# Nanobody substitutions against a Mycobacteriales carrier domain-containing protein

The target was a carrier domain-containing protein from Mycobacteriales.

Target sequence: MGSTNDAVTNIVIDELELEETIDSVDVDADLIDEYEADSLGLIQVLARLNKEIGVKIPRDQAGGLTTIRKIWDRVNTDLVASAS

Starting nanobody, numbered sequentially along the chain: QVQLVESGGGLVQAGGSLRLSCAASGRISSGYAIGWFRQAQGKEREFVATIALRDGSTYYTNSVKGRFTISRDDATNTVYLQMNSLKPEDTAIYYCAASRVLLGIISSSPLGYGYWGQGTQVTVSS

Computed backbone of the complex, before any changes:
């Protein structure tokens, strides 16, 4: 699960253009308040999660994904649900 | 970072009324929606009502339409839920929740709300 979490974190860093690395980013920081994420950046994160990891998160649920840790938890839950 | 504090819960007789308040503070703006969810013992958290801060649009779950009214005070970022004609099945912990509205989409899912209050108990007795 660490490599999945790393992939998610890299997507967030890239799409939100954070001045961080996987090791420096605060996974509990509010993406909107502390990292200044906007609607476009967050929607682009969701698009890459679908393209690169295969997890499709409904757009109406994006407003609940306020930290990297929440995105990790959601992605890992959805991957478990889709595995067969 | 948005902080939400609910108040106004309590015990009320069936057919009575109660007004809940949600005081929002922090980085809240017209780009947010503020709403109410409720959770009865042994059940999942369910949508009650929400109001979009940009234009004041309101959305309600069917079981409360005509009985509950959500409104806001623009000057204080306080959202109210007026609950009339209360029934025992309205008994629950009521949570205020806030979401950044993305792409103009207003969610009725708890998963669409990233900020939550601590909840206030509403008990409707027969």
């Amino acid at each position: 699960m660490g490599s999945t979490n790393d992939a998610v974190t890299n997507i967030v860093i890239d799409e939100l253009e954070l001045e961080e690395t996987i090791d420096s980013v605060d996974v509990d920081a509010d993406l909107i308040d502390e990292y200044e994420a906007d609607s476009l950046g967050l929607i682009q994160v969701l698009a890459r999660l679908n393209k690169e990891i295969g997890v499709k998160i409904p757009r109406d649920q994006a407003g609940g994904l306020t930290t990297i840790r929440k995105i990790w938890d959601r992605v890992n839950t959805d991957l478990v649900a889709s595995a067969s | 970072q948005v902080q939400l504090v609910e108040s106004g819960g309590g015990l009320v007789q069936a057919g009575g009324s109660l007004r809940l308040s949600c005081a929002a503070s922090g980085r809240i703006s017209s780009g947010y929606a503020i709403g109410w969810f409720r959770q009865a013992q042994g059940k999942e958290r369910e949508f009650v009502a929400t109001i979009a801060l940009r234009d004041g649009s309101t959305y309600y779950t069917n079981s409360v339409k005509g009985r509950f009214t959500i409104s806001r005070d623009d000057a204080t970022n306080t959202v109210y839920l007026q609950m009339n004609s209360l029934k025992p099945e309205d008994t629950a912990i009521y949570y205020c929740a806030a979401s950044r509205v993305l792409l103009g989409i207003i969610s009725s899912s708890p998963l669409g709300y990233g900020y939550w209050g601590q909840g206030t108990q509403v008990t409707v007795s027969s």

All structures and outcomes described here were computed, so they are plausible predictions that no experiment has checked.

## 1. Threonine in place of Gly112

With threonine in place of Gly112 in CDR3, the nanobody fell far behind the starting design in the prediction. The glycine backbone had hydrogen-bonded to the backbone of target Gly64, whereas the variant could not be placed reliably. Such a close approach probably left little room for a branched side chain.

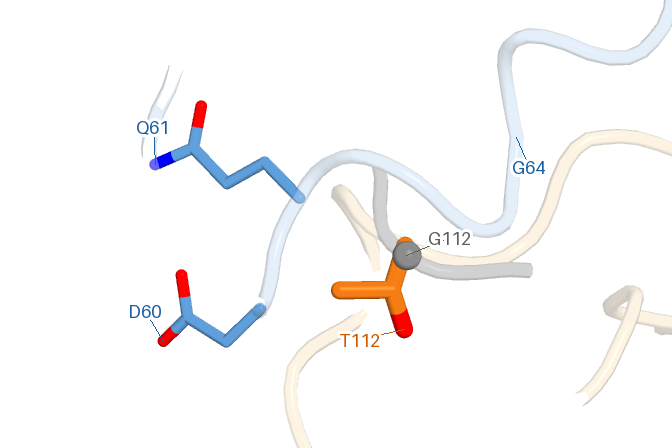
Threonine (orange) in place of Gly112 (gray), with target Asp60, Gln61 and Gly64 in blue. Here and below, any dashes link polar atoms that lie close in one sampled model; the discussion ignores those that don't recur across predictions.

## 2. Methionine in place of Gly112

Methionine in place of Gly112 also underperformed badly in silico. No convincing complex replaced the one with the backbone bond to target Gly64. Methionine is flexible and unbranched, so branching alone seemed not to be the problem.

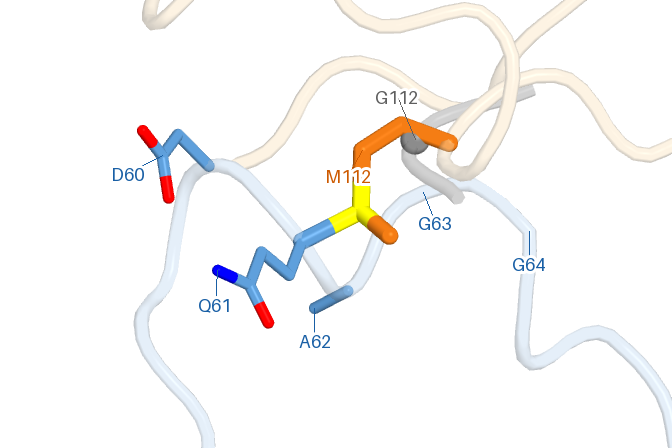
Methionine in place of Gly112, beside target residues Asp60 through Gly64.

## 3. Proline in place of Leu102

Proline in place of Leu102 in CDR3 was predicted to impair binding. Leucine had rested against target Ser39 and Ala62, and with proline the binding arrangement became uncertain. Proline's shorter reach or constrained backbone may have spoiled the fit.

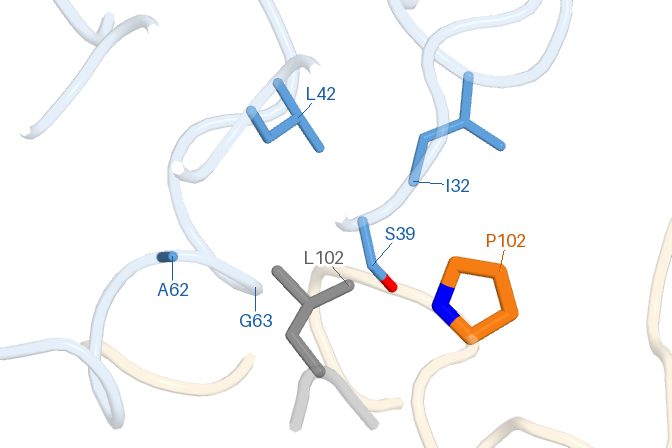
Proline in place of Leu102, overlaid on the earlier pose near target Ser39, Leu42 and Ala62.

## 4. Aspartate in place of Ser109

Aspartate in place of Ser109 in CDR3 came out about level with the starting design and was not kept. Serine had only grazed target Gln61, while aspartate hydrogen-bonded to it. The new bond may merely have repaid the cost of drawing a charged group away from water.

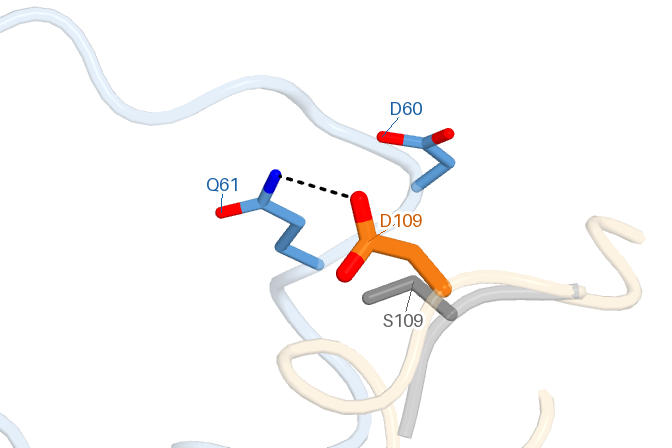
Aspartate in place of Ser109, with target Asp60 and Gln61.

## 5. Arginine in place of Gly112

Arginine in place of Gly112 was predicted to impair binding severely. Where glycine had bonded to the backbone of target Gly64, this long, positively charged residue left the nanobody without a dependable placement, again suggesting a lack of space.

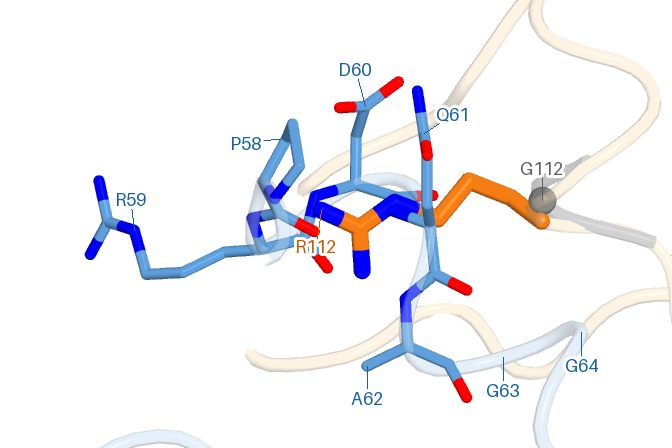
Arginine in place of Gly112, overlaid on the earlier pose beside target residues Pro58 through Gly64.

## 6. Isoleucine in place of Leu102

Isoleucine in place of Leu102 outperformed the starting design in silico, and this variant became the current lead. It kept leucine's contacts with target Ser39 and Ala62 and added target Ile43. The two side chains are hydrophobic isomers, so the gain probably came from a shape better matched to this helical surface.

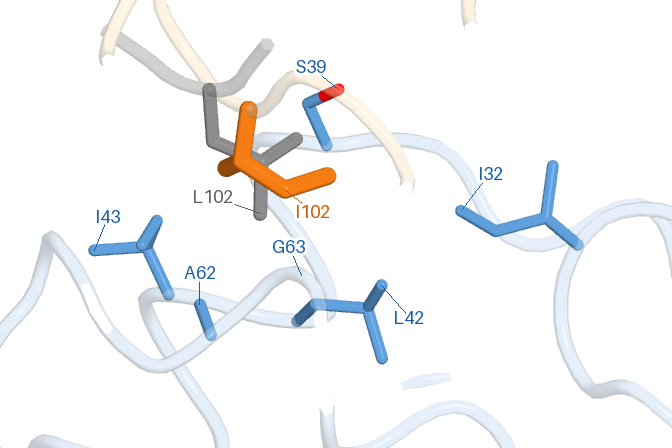
Isoleucine in place of Leu102, with target Ser39, Ile43 and Ala62.

## 7. Phenylalanine in place of Ile102

Phenylalanine in place of Ile102 came out behind the current lead in the prediction. The ring retained target Ser39, Ile43 and Ala62 and also reached Leu42. However, binder Arg100 lost its salt bridge to target Asp33 and its backbone bond to target Gly63, and binder Gln1 lost a hydrogen bond to target Glu34. In this sequence, accommodating the ring apparently cost more than it returned.

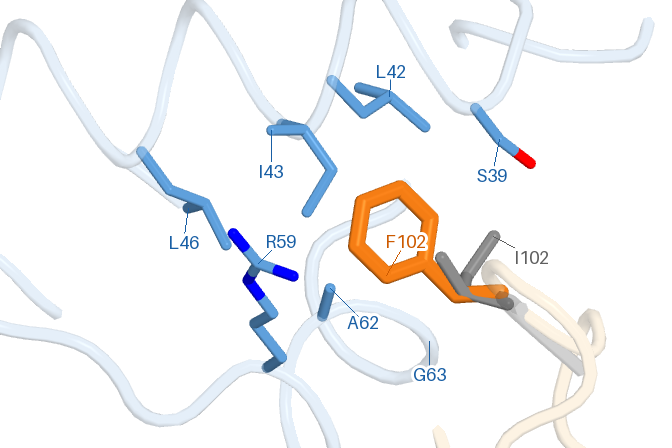
Phenylalanine in place of Ile102, with target Ser39, Leu42, Ile43 and Ala62.

## 8. Tyrosine in place of Gly114

The variant with tyrosine in place of Gly114 in CDR3 underperformed the current lead in silico. Glycine's backbone hydrogen bond to target Lys70 gave way to packing against target Gly64 and Lys70. Binder Ser107 and Ser109 gained hydrogen bonds, but binder Tyr32 and Tyr115 lost theirs to target Asp33 and Asp30, respectively, which seemed a poor exchange.

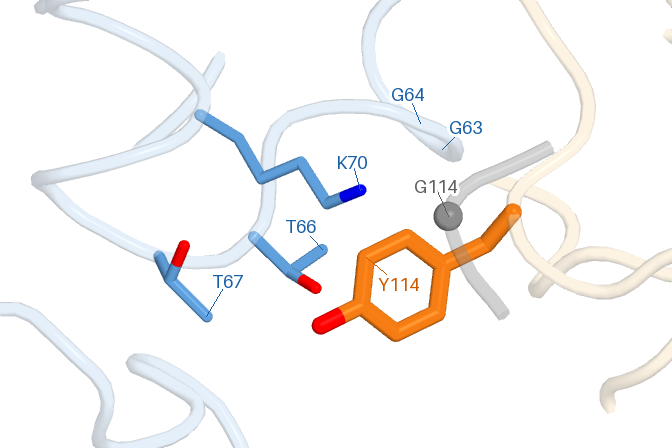
Tyrosine in place of Gly114, with target Gly64, Thr66 and Lys70.

## 9. Phenylalanine in place of Arg100

Phenylalanine in place of Arg100 in CDR3 was predicted to improve binding, and it joined Ile102 in the current lead. The salt bridge to target Asp33 disappeared, but the residue kept its contact with target Ile32 and its backbone bond to Gly63, while adding packing against Leu42 and Gly63. This largely nonpolar patch seemed to suit a ring better than a charge.

Binder Tyr32 also switched its hydrogen bond from target Asp33 to Asp30 and settled against target Ile32 and Thr66. That may have helped offset the contacts lost between binder Gln1 and target Glu34, and between binder Ile105 and target Arg59.

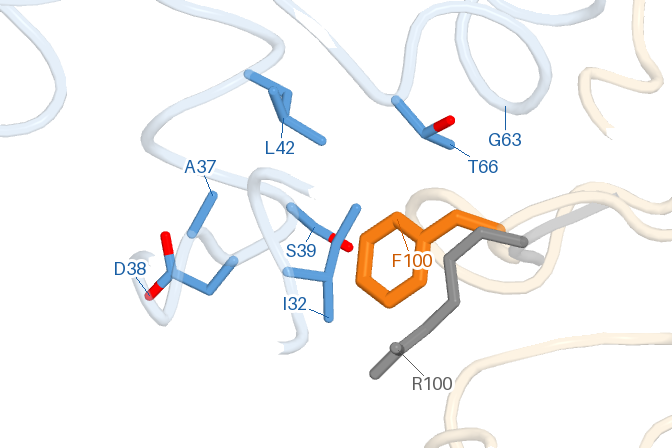
Phenylalanine in place of Arg100, with target Ile32, Leu42 and Gly63.

## 10. Aspartate in place of Gly112

Aspartate in place of Gly112 trailed the current lead by a wide margin in the prediction. The backbone pairing with target Gly64 gave way to an ill-defined complex. Polar, hydrophobic, positive and negative replacements had now fared alike, pointing to a need for glycine's small size or backbone freedom.

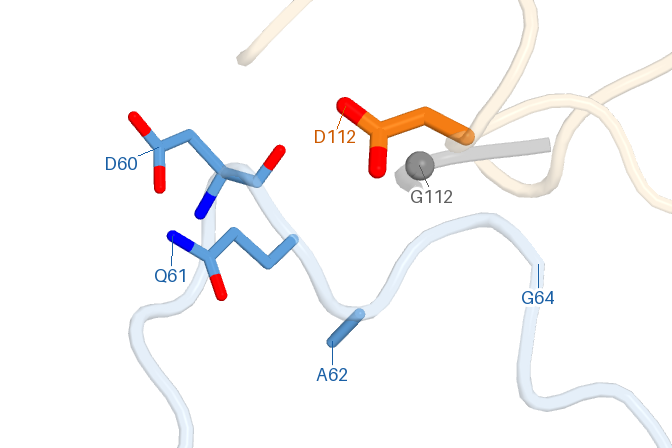
Aspartate in place of Gly112, with target Asp60, Gln61, Ala62 and Gly64.

## 11. Phenylalanine in place of Ile102, alongside Phe100

Phenylalanine in place of Ile102, now alongside binder Phe100, came out far ahead in the prediction, making this variant the current lead. Isoleucine had been touching target Ser39, Leu42, Ile43 and Ala62. The ring kept these and extended to target Leu46 and Arg59, while binder Leu103 and Ile105 also gained contact with that arginine.

The same substitution had underperformed in variant 7, which differed only in having Arg100. Perhaps the two rings could share the hydrophobic surface around target Leu42, whereas arginine's polar contacts conflicted with the extra bulk. A substitution can therefore be worth revisiting once a neighbor has changed.

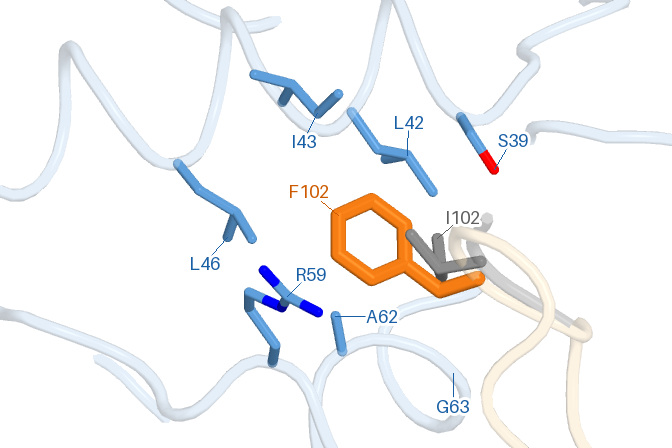
Phenylalanine in place of Ile102, with target Leu42, Ile43, Leu46 and Arg59.

## 12. Asparagine in place of Ser29

Asparagine in place of Ser29 in CDR1 greatly underperformed the current lead in silico. Serine's backbone had hydrogen-bonded to target Asp33, but asparagine made no lasting contact. Binder Tyr32 also lost its hold on target Asp30, Ile32 and Thr66, suggesting a shift in CDR1 that new contacts from binder Gln1 and Ser107 could not make up for.

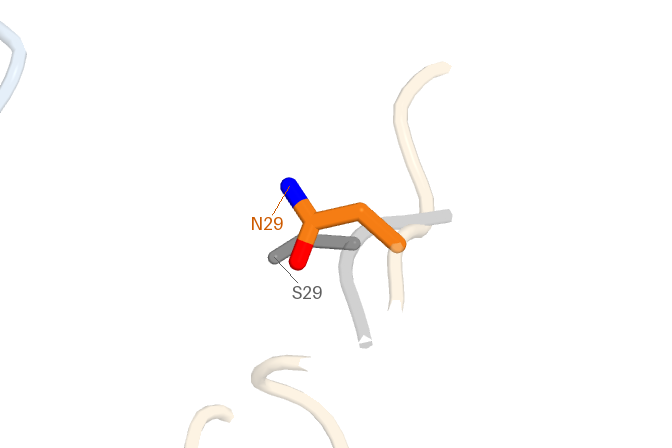
Asparagine in place of Ser29, with the old binder overlaid on the new pose and no target residue near enough to draw.

## 13. Aspartate in place of Tyr32

Aspartate in place of Tyr32 in CDR1 was predicted to impair binding sharply. Tyrosine had hydrogen-bonded to target Asp30 and lain against Ile32 and Thr66, while aspartate found no stable partner. It was probably too short, and target Asp30 and Asp33 may have repelled it. Binder Ser29 and Leu103 lost backbone hydrogen bonds too, although binder Arg27 gained a salt bridge to target Asp33 and binder Ser107 engaged target Asp60.

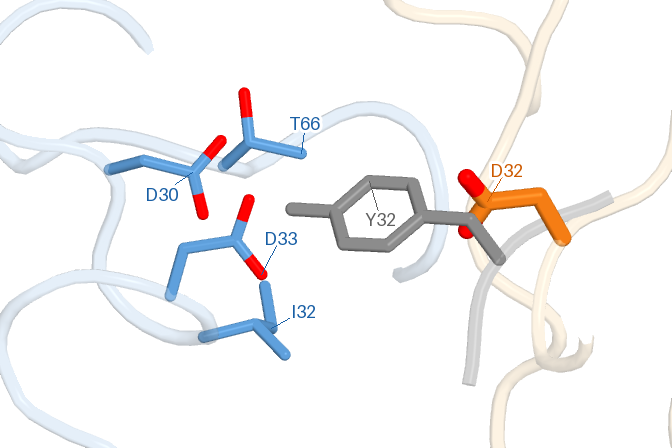
Aspartate in place of Tyr32, with target Asp30, Ile32, Asp33 and Thr66.

## 14. Histidine in place of Arg27

Histidine in place of Arg27 in CDR1 left predicted binding essentially unchanged and was not carried forward. Both residues only brushed target Asp33, so there was probably little to gain or lose.

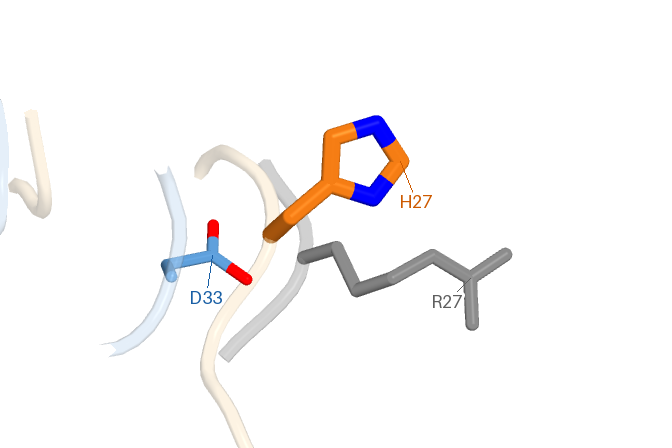
Histidine in place of Arg27, with target Asp33.

## 15. Threonine in place of Ser29

With threonine in place of Ser29, the nanobody came out behind the current lead in the prediction. Threonine touched target Asp33 but lacked serine's backbone hydrogen bond to it. Like asparagine, it is larger than serine and may have kept the backbone from lining up.

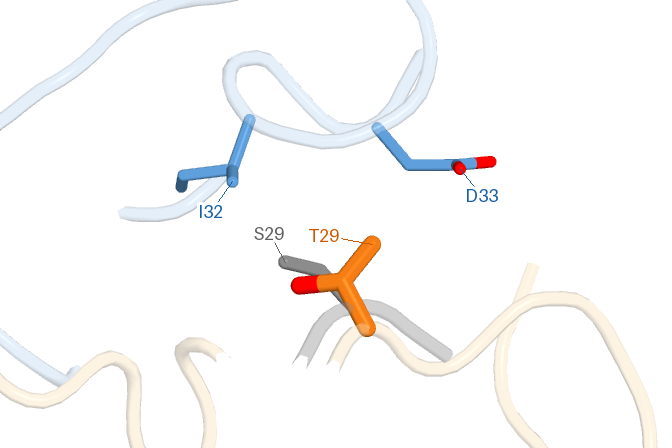
Threonine in place of Ser29, with target Ile32 and Asp33.

## 16. Threonine in place of Ile105

Threonine in place of Ile105 in CDR3 underperformed in silico. Contact with target Asp60 remained, but packing against target Arg59 became a hydrogen bond, and the backbone of binder Leu103 also bonded to that arginine. Arginine has a long nonpolar stem, and covering it may have been worth more than polar bonds that compete with water.

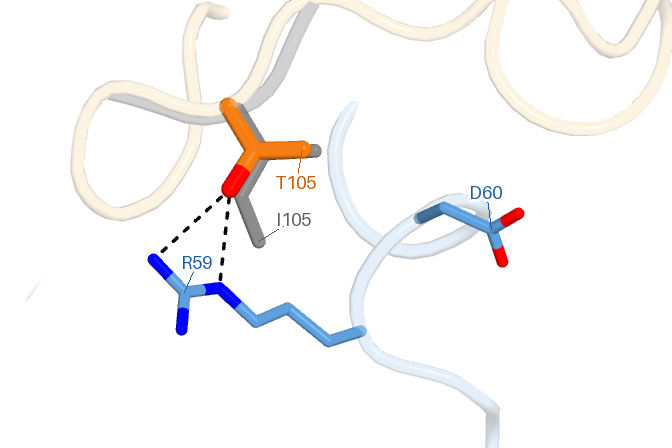
Threonine in place of Ile105, with target Arg59 and Asp60.

## 17. Phenylalanine in place of Leu103

Phenylalanine in place of Leu103 in CDR3 was predicted to impair binding greatly. It preserved the backbone bond to target Ser39 and the packing against Ser39 and Ile43, but no longer reached Arg59. Binder Phe100 also lost target Asp38, and binder Phe102 lost target Leu46, as though the added ring had unseated its neighbors.

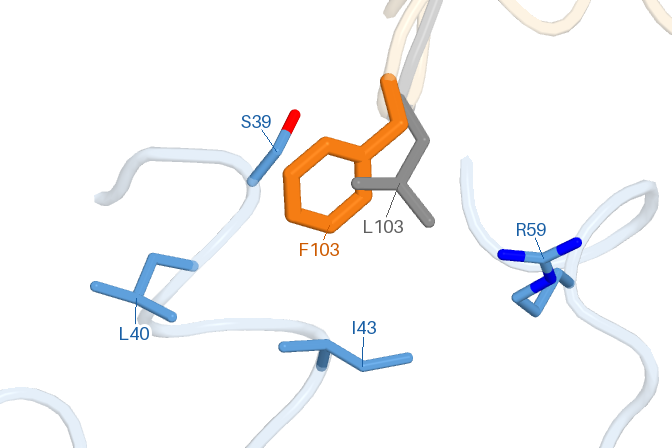
Phenylalanine in place of Leu103, with target Ser39, Leu40, Ile43 and Arg59.

## 18. Leucine in place of Tyr113

Leucine in place of Tyr113 in CDR3 fell far behind the current lead in the prediction, with no trustworthy arrangement on the target. Tyrosine had made only glancing contact with target Gly64, so the contacts did not explain the result. Its ring may have supported the shape of the loop.

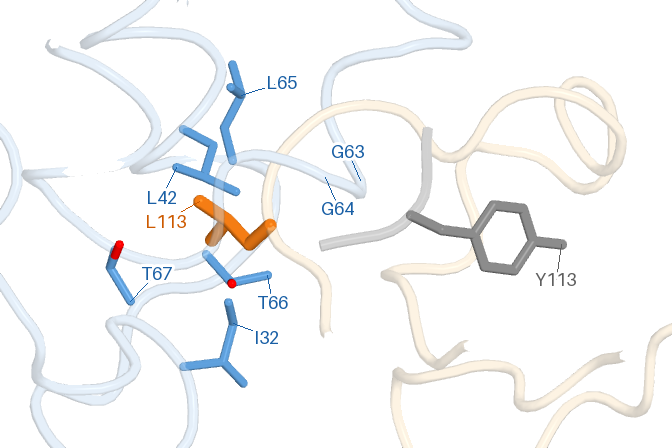
Leucine in place of Tyr113, overlaid on the earlier pose near target Gly63, Gly64 and Thr66.

## The best design and what the predictions favored

Variant 11 was the best overall and far outperformed the starting nanobody in silico. It carried phenylalanine in place of both Arg100 and Leu102, and its interface was modelled with confidence.

Final sequence: QVQLVESGGGLVQAGGSLRLSCAASGRISSGYAIGWFRQAQGKEREFVATIALRDGSTYYTNSVKGRFTISRDDATNTVYLQMNSLKPEDTAIYYCAASFVFLGIISSSPLGYGYWGQGTQVTVSS

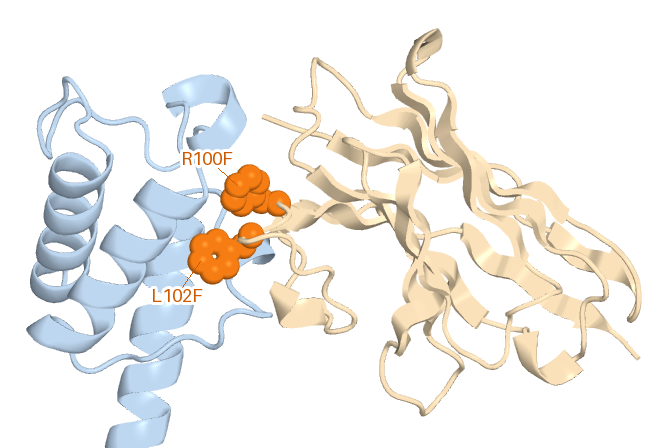
The final complex, with the target pale blue, the binder pale orange and the side chains that differ from the start as orange spheres.

The predictions favored a hydrophobic stretch of CDR3, with Phe100 against target Ile32 and Leu42, and Phe102 reaching across target Leu42, Ile43 and Leu46. The ring at 102 helped with Phe100 but not with Arg100. Beside them, aliphatic Leu103 and Ile105, both against target Arg59, were preferred to an aromatic and a polar replacement, respectively.

Small residues were favored at several backbone hydrogen bonds: above all binder Gly112 opposite target Gly64, but also Gly114 by target Lys70 and Ser29 by target Asp33. Binder Tyr32 supplied both a ring and a hydrogen bond near target Asp30 and Thr66, as did Tyr115, which was never varied. Binder Tyr113 appeared worth keeping despite its minimal contact, while positions 27 and 109 tolerated the single substitution tried at each.

The predictions argued against any side chain at 112, extra bulk at 29, 103 or 114, proline at 102, and a short acidic residue at 32.